Student: The target is a peptidase inhibitor family I36 protein from Streptomyces.

Target sequence: MNIAQRIGTLTAVTLAAVAGTVTFASSANAEGTWQCSHWYEGTACARTVSGGYDVSWYKQPEADGGGAHLTEFWLECLNGYRYNSAGAFWISPYETRTYVFSIGSRGSCRAKVVDYTTSKTFYSSYAG

Starting minibinder sequence: DWLAELLAPNPRSRRRLVRAIRRMLREAGLAGKRREWRDRYRAARRAGDAAAMEALRNEILKQAYRALPEAMQLLA

Structure prediction before any mutation:
């Protein structure tokens, strides 16, 4: 749910004074730097972008024996929310794949990379 | 047959893979899911929608890896 718009200009101040309700937190993130974790099998990263969270996975060649792996992104947030990407994808050695979770601001979140071919899971550092 | 056609880009293990997926559908009682996937395949094929075909293939393979991990690992 993307709410929390800072629309108001000077004249909207009266609204905030009454309900405190209209001082919604912005649903947009400040754009951040990549927060990465390095695994033998690859590198998982996450960053905030204005519409939500950008995530990435770089597949190391030596970790997989040389084949493509069926992989999927999830986003895990400290606020308890979990988001699945639009579906699984194949990634070959030396490829980097990215996905944007267009969910607005959800606080601190990290990428979760599920490798279905090996039944292993990898995480980025938290972003946001 | 629609499964074989959908999985055709990977002929090396296609026959074994189709058997594993049919076994998964049969043992898990997923007749409704099988029909849903077939209908999606037919629609994507009629539309020439290659992206929808790839998404469906990957979804089926994901379920197969989750349901029959040892068998799928032998096919890799």
């Amino acid at each position: 749910m993307n709410i929390a718009q800072r629309i108001g200009t000077l004249t909207a101040v009266t609204l905030a004074a009454v309900a405190g309700t209209v001082t919604f937190a912005s649903s947009a993130n400040a754009e951040g730097t990549w927060q990465c974790s390095h695994w033998y099998e690859g590198t998982a990263c996450a960053r905030t972008v204005s519409g939500g969270y950008d995530v990435s996975w770089y597949k190391q060649p030596e970790a997989d024996g040389g084949g493509a792996h069926l992989t999927e992104f999830w986003l895990e947030c400290l606020n308890g929310y979990r988001y699945n990407s639009a579906g699984a994808f194949w990634i070959s050695p030396y490829e980097t794949r990215t996905y944007v979770f267009s969910i607005g601001s959800r606080g601190s979140c990290r990428a979760k990379v599920v490798d279905y071919t090996t039944s292993k899971t990898f995480y980025s550092s938290y972003a946001g | 047959d629609w499964l074989a056609e959908l999985l055709a880009p990977n002929p090396r293990s296609r026959r074994r893979l189709v058997r594993a997926i049919r076994r998964m559908l049969r043992e898990a009682g997923l007749a409704g899911k099988r029909r849903e996937w077939r209908d999606r395949y037919r629609a994507a094929r009629r539309a020439g929608d290659a992206a929808a075909m790839e998404a469906l293939r990957n979804e089926i393979l994901k379920q197969a890896y989750r349901a029959l991990p040892e068998a799928m690992q032998l096919l890799a």

All structures here are modeled, and every effect on binding is an estimate drawn from them, with no experimental test. How does the candidate with Q73R fare?

Tutor: It is a better predicted binder than the start. Gln73, in the binder's fifth helix, only grazes target Thr117 and Ser119, whereas arginine forms a hydrogen bond to Ser119. Its longer side chain probably brings a donor within easier reach. This candidate becomes the parent, the design on which further substitutions are made and against which they are judged.

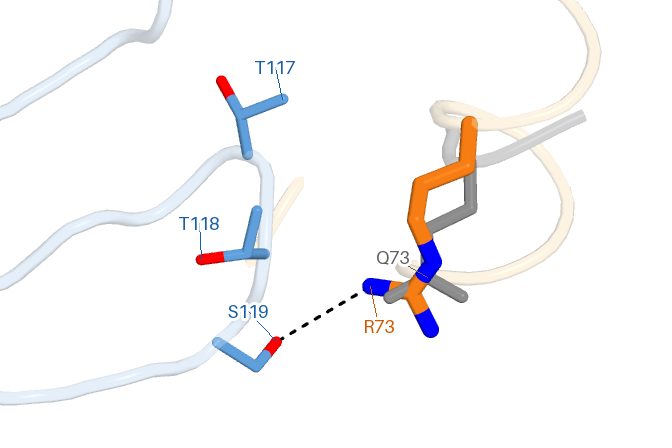
Q73R near target Thr117, Thr118 and Ser119, with the old side chain in gray, the new one in orange and target residues in blue. Throughout, dashed lines are the polar contacts of just the one model drawn; the text counts only contacts that most of the models share.

Student: What happens with Y65G?

Tutor: It is predicted to weaken binding greatly. Tyr65, in the binder's fourth helix, rests against target Leu70, Tyr116 and Thr117, and with glycine there the binder has no reliable placement. Glycine removes the whole packing surface and also tends to loosen helices, so either effect could contribute. The parent keeps its tyrosine.

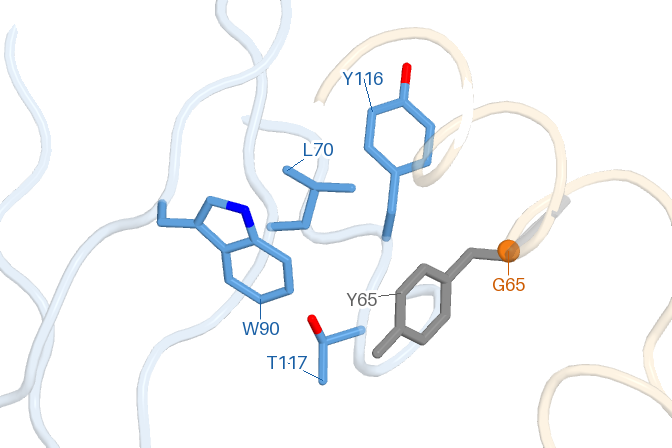
Y65G overlaid on the parent's pose, with target Leu70, Trp90, Tyr116 and Thr117.

Student: And N58T, in the same helix?

Tutor: That substitution is computed to be strongly unfavorable. The binder's Asn58 lies against target Leu70 and hydrogen bonds to both Trp90 and the backbone of Ala88. The threonine candidate cannot be docked with confidence. Although threonine is polar, its short, branched side chain probably cannot stand in for an amide that offers a donor and an acceptor on separate atoms.

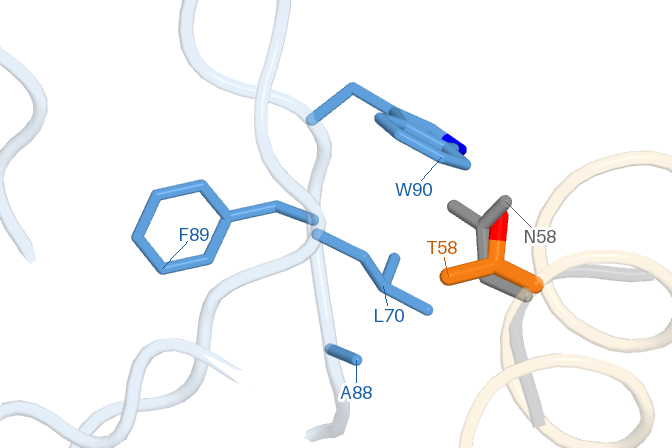
N58T overlaid on the parent's pose, beside target Leu70, Ala88 and Trp90.

Student: How about N58V together with R73D?

Tutor: The pair makes a far poorer predicted binder, with no dependable bound arrangement. Valine cannot supply the hydrogen bonds that binder Asn58 makes to target Ala88 and Trp90. Aspartate shortens the side chain that reaches target Ser119 and reverses its charge. Both are plausible costs, but this candidate cannot separate them.

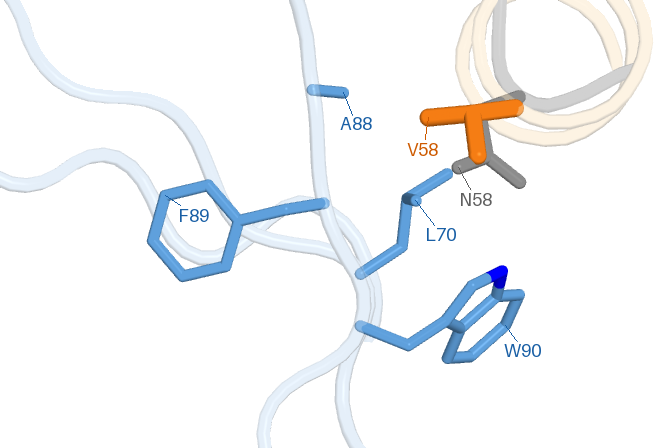
N58V overlaid on the parent's pose, near target Leu70, Ala88 and Trp90.

Student: What does K62V do?

Tutor: Predicted binding is essentially unchanged. Lys62, in the binder's fourth helix, forms a salt bridge with target Glu72 and leans on Tyr116. Valine gives up the bridge, keeps the Tyr116 contact and adds one with target Leu70. The new nonpolar packing may offset the lost charge pair, or the bridge may simply be worth little. The parent retains lysine.

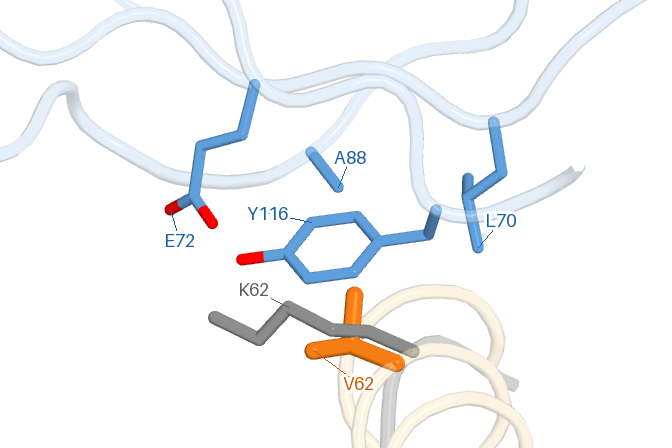
K62V among target Leu70, Glu72, Ala88 and Tyr116.

Student: What about combining L61A and R66A?

Tutor: Together they are predicted to weaken binding severely. Both sit in the binder's fourth helix, where Leu61 brushes target Leu70 and Trp90, and Arg66 lies against target Tyr116. With both trimmed to methyl groups, no convincing complex emerges. Alanine suits helices, so lost packing is the likelier cause, though each position's share is unclear.

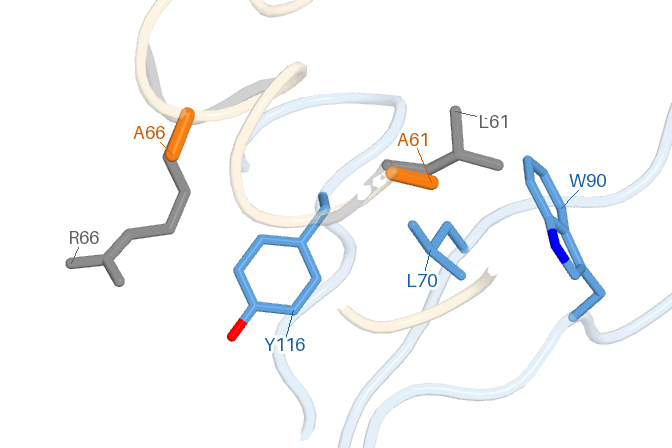
L61A and R66A overlaid on the parent's pose, with target Leu70, Trp90 and Tyr116.

Student: And R66N alone?

Tutor: This is a much poorer predicted binder, and its position on the target is uncertain. Arginine can lay its long chain and flat, positively charged tip against an aromatic ring such as target Tyr116. Asparagine is short and neutral, and presumably cannot reproduce that contact.

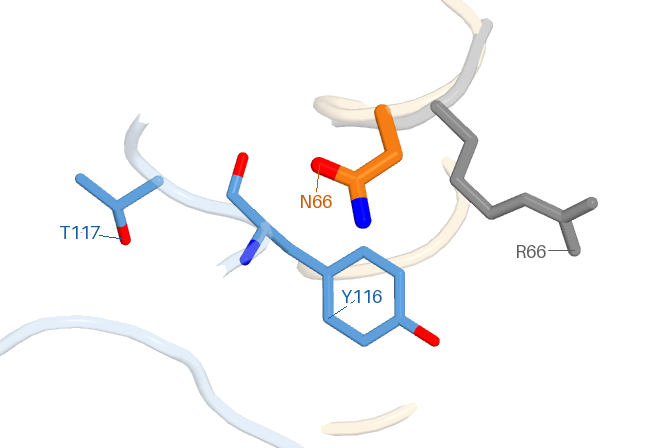
R66N overlaid on the parent's pose, beside target Tyr116 and Thr117.

Student: How does N58F come out?

Tutor: It is computed to be highly unfavorable, and the model settles on no trustworthy pose. Phenylalanine might in principle pack against target Leu70, as the asparagine does, but it cannot replace the hydrogen bonds to target Ala88 and Trp90. Its ring may also be too large for the space.

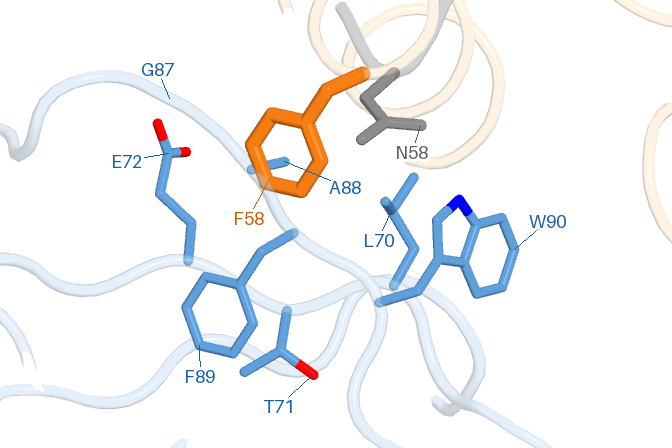
N58F overlaid on the parent's pose, with target residues including Leu70, Glu72, Ala88 and Trp90.

Student: What is the result for Y65L?

Tutor: The candidate is a poorer predicted binder than the parent, though the drop is smaller than with glycine. Its placement is again unreliable, so I cannot assign leucine any contacts. It may preserve some of the nonpolar bulk that tyrosine presents to target Leu70, Tyr116 and Thr117, while lacking the reach and flat face of the ring.

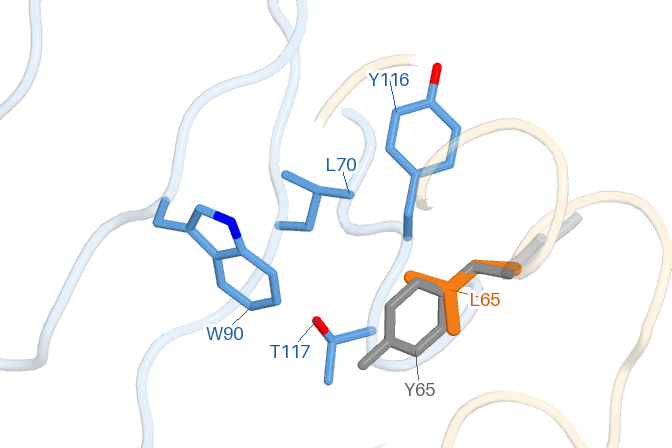
Y65L beside target Leu70, Trp90, Tyr116 and Thr117.

Student: And Y65W?

Tutor: Tryptophan is predicted to weaken binding sharply, leaving no well-defined complex. An aromatic ring alone is evidently insufficient. The surface formed by target Leu70, Tyr116 and Thr117 may match the outline of tyrosine and accommodate the wider, fused rings poorly.

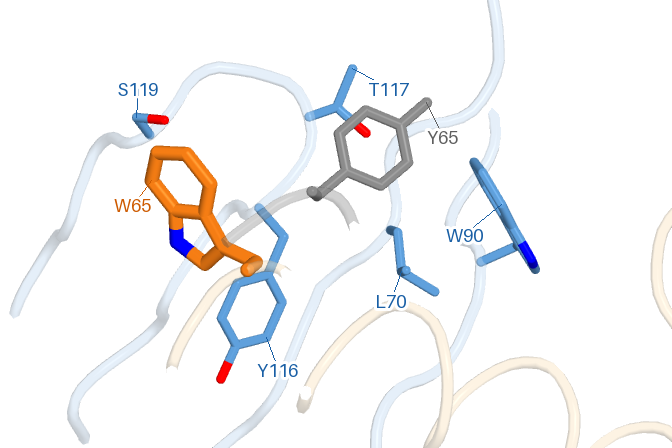
Y65W overlaid on the parent's pose, near target Leu70, Trp90, Tyr116, Thr117 and Ser119.

Student: What about the neighboring position, with R66W?

Tutor: That gives a far poorer predicted binder. Tryptophan could conceivably stack on target Tyr116 in place of arginine, yet no credible bound structure appears. Since a small amide and a large ring both do badly, I infer that this position benefits from arginine's flexible length, its charge, or both.

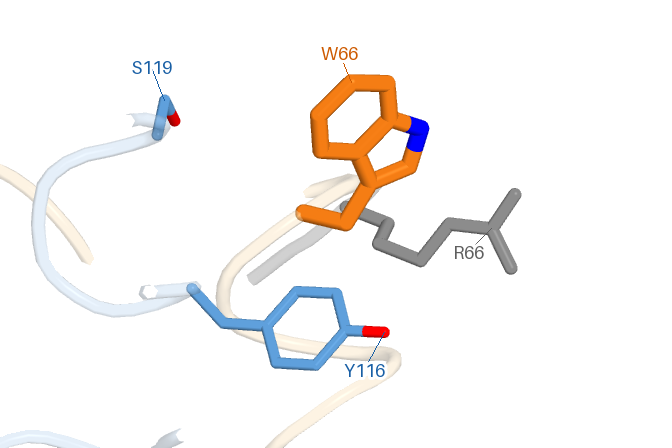
R66W overlaid on the parent's pose, beside target Tyr116 and Ser119.

Student: How does Y65Q compare with the parent?

Tutor: It is computed to be very unfavorable, and the binder cannot be placed with any certainty. Glutamine is comfortable in a helix, which suggests that preserving the helix is not enough here. Its flexible, polar side chain is probably a poor replacement for a ring packed against target Leu70 and Tyr116.

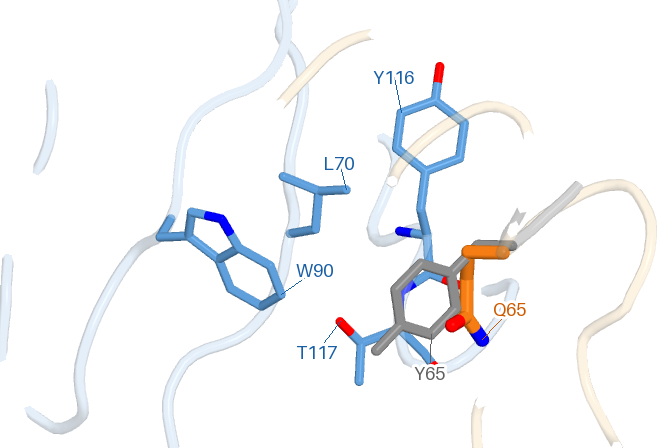
Y65Q overlaid on the parent's pose, with target Leu70, Trp90, Tyr116 and Thr117.

Student: What does A55L do?

Tutor: It is predicted to strengthen binding. Ala55, about a turn before Asn58 in the binder's fourth helix, has no consistent contact with the target, while leucine just reaches Ala86 in a target loop. A little extra nonpolar contact may help, although so light a touch does not fully explain the gain. The parent now carries A55L along with Q73R.

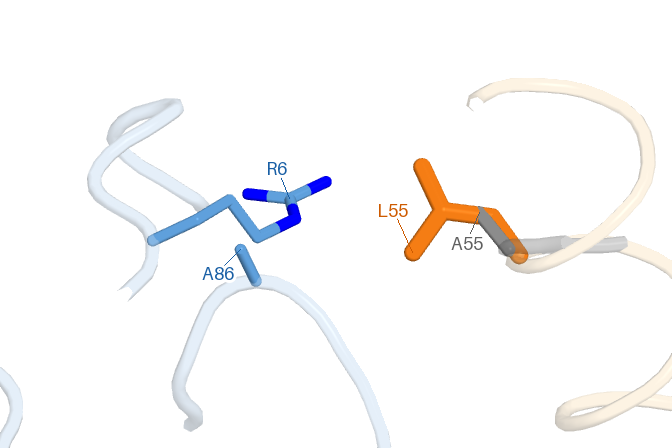
A55L with target Arg6 and Ala86.

Student: And K62I paired with Y65S?

Tutor: This candidate is a much poorer predicted binder than the new parent, and its docking is unresolved. Isoleucine cannot form the salt bridge to target Glu72, and serine removes the ring that meets target Leu70, Tyr116 and Thr117. The single substitutions at these binder positions make me suspect Y65S more, but neither of these exact changes is examined alone.

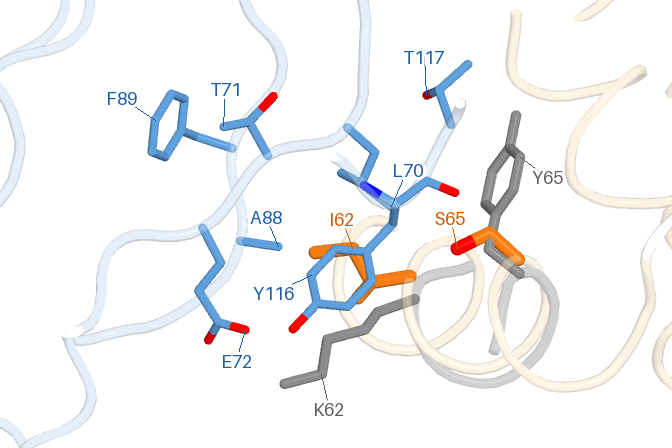
K62I and Y65S overlaid on the parent's pose, with target residues including Leu70, Glu72, Tyr116 and Thr117.

Student: What about L68N paired with A76M?

Tutor: The pair is computed to be strongly favorable. Both are loop positions in the binder. At its C-terminus, Ala76 has no lasting target contact, whereas methionine settles against target Trp90, and a flexible, sulfur-containing chain is well suited to an aromatic face. At binder position 68, neither leucine nor asparagine steadily engages the target.

The methionine contact is the visible explanation, but asparagine could also help by shaping the loop, so the gain belongs to the pair. Both substitutions pass into the parent.

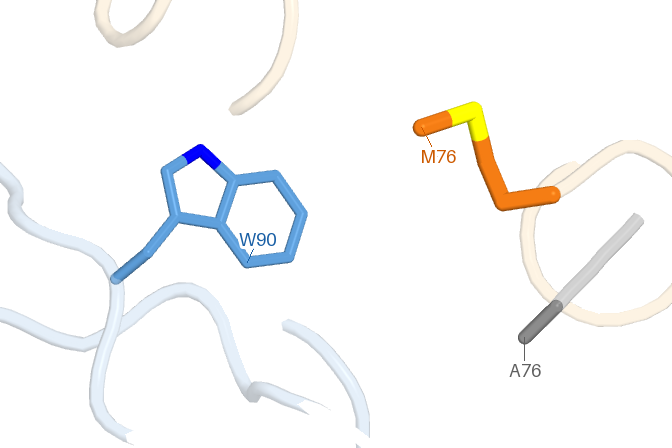
A76M beside target Trp90.

Student: How does L61A alone fare on this parent?

Tutor: It is predicted to weaken binding, so leucine stays. Leucine and alanine both make only glancing contact with target Leu70 and Trp90, and the contacts therefore do not account for the difference. The larger side chain might fill space beside the interface or support the binder's own fold.

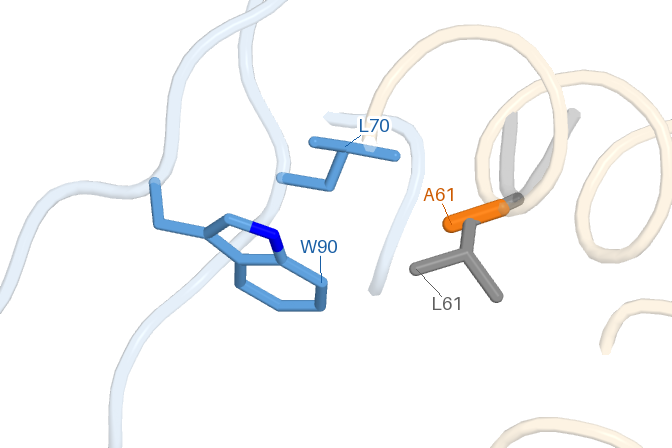
L61A near target Leu70 and Trp90.

Student: And R73Y?

Tutor: The result is a far poorer predicted binder. In the current parent, Arg73 donates its hydrogen bond to the backbone of target Thr117 instead of to Ser119. With tyrosine, no reliable pose is found. A rigid ring probably cannot direct its hydroxyl to the spot that the flexible arginine reaches, and the parent stays as it is.

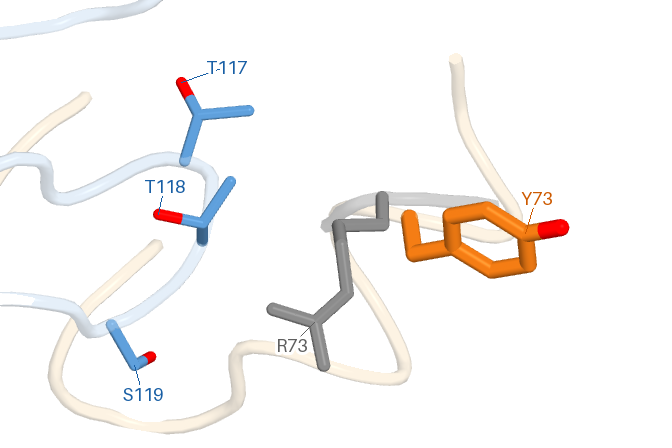
R73Y overlaid on the parent's pose, with target Thr117, Thr118 and Ser119.

Student: Which candidate ranks highest overall?

Tutor: The one carrying A55L, L68N, Q73R and A76M. It is a far better predicted binder than the start, and its interface is modeled with confidence.

Its sequence: DWLAELLAPNPRSRRRLVRAIRRMLREAGLAGKRREWRDRYRAARRAGDAAAMELLRNEILKQAYRANPEAMRLLM

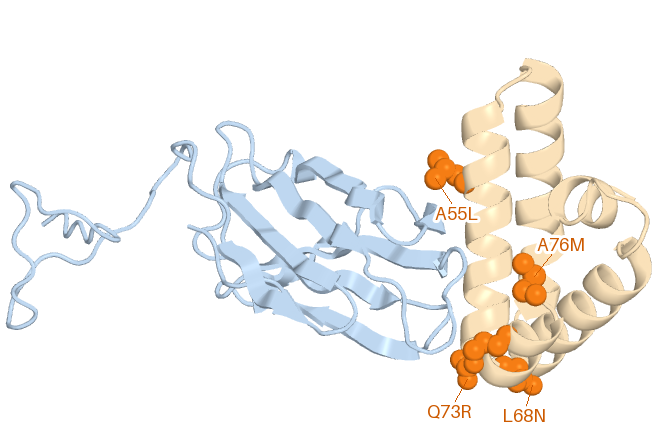
The whole final complex, with the target in pale blue, the binder in pale orange and the side chains that differ from the start as orange spheres.

Student: So what does this target want from a binder?

Tutor: The predictions favor an interface built on the binder's fourth helix, around Asn58, Tyr65 and Arg66. Position 58 calls for a small amide that hydrogen bonds to target Trp90 and the Ala88 backbone. Position 65 calls for tyrosine, which in the best candidate touches target Leu70, Trp90, Tyr116 and Thr117. Position 66 does best with arginine lying against target Tyr116. Binder position 62 is more tolerant, accepting lysine paired with target Glu72 or valine packed against Leu70.

Around that core, the models prefer leucine at binder positions 55 and 61, and arginine at 73 to donate a hydrogen bond near target Thr117 and Ser119. They also favor binder Asn68 and Met76 taken together, with the methionine on target Trp90.

They argue against threonine or phenylalanine at binder position 58, against shrinking Leu61 or Tyr65, and against a short amide at 66. Large aromatic replacements are no shortcut either, since tryptophan at 65 or 66 and tyrosine at 73 are each predicted to weaken binding greatly.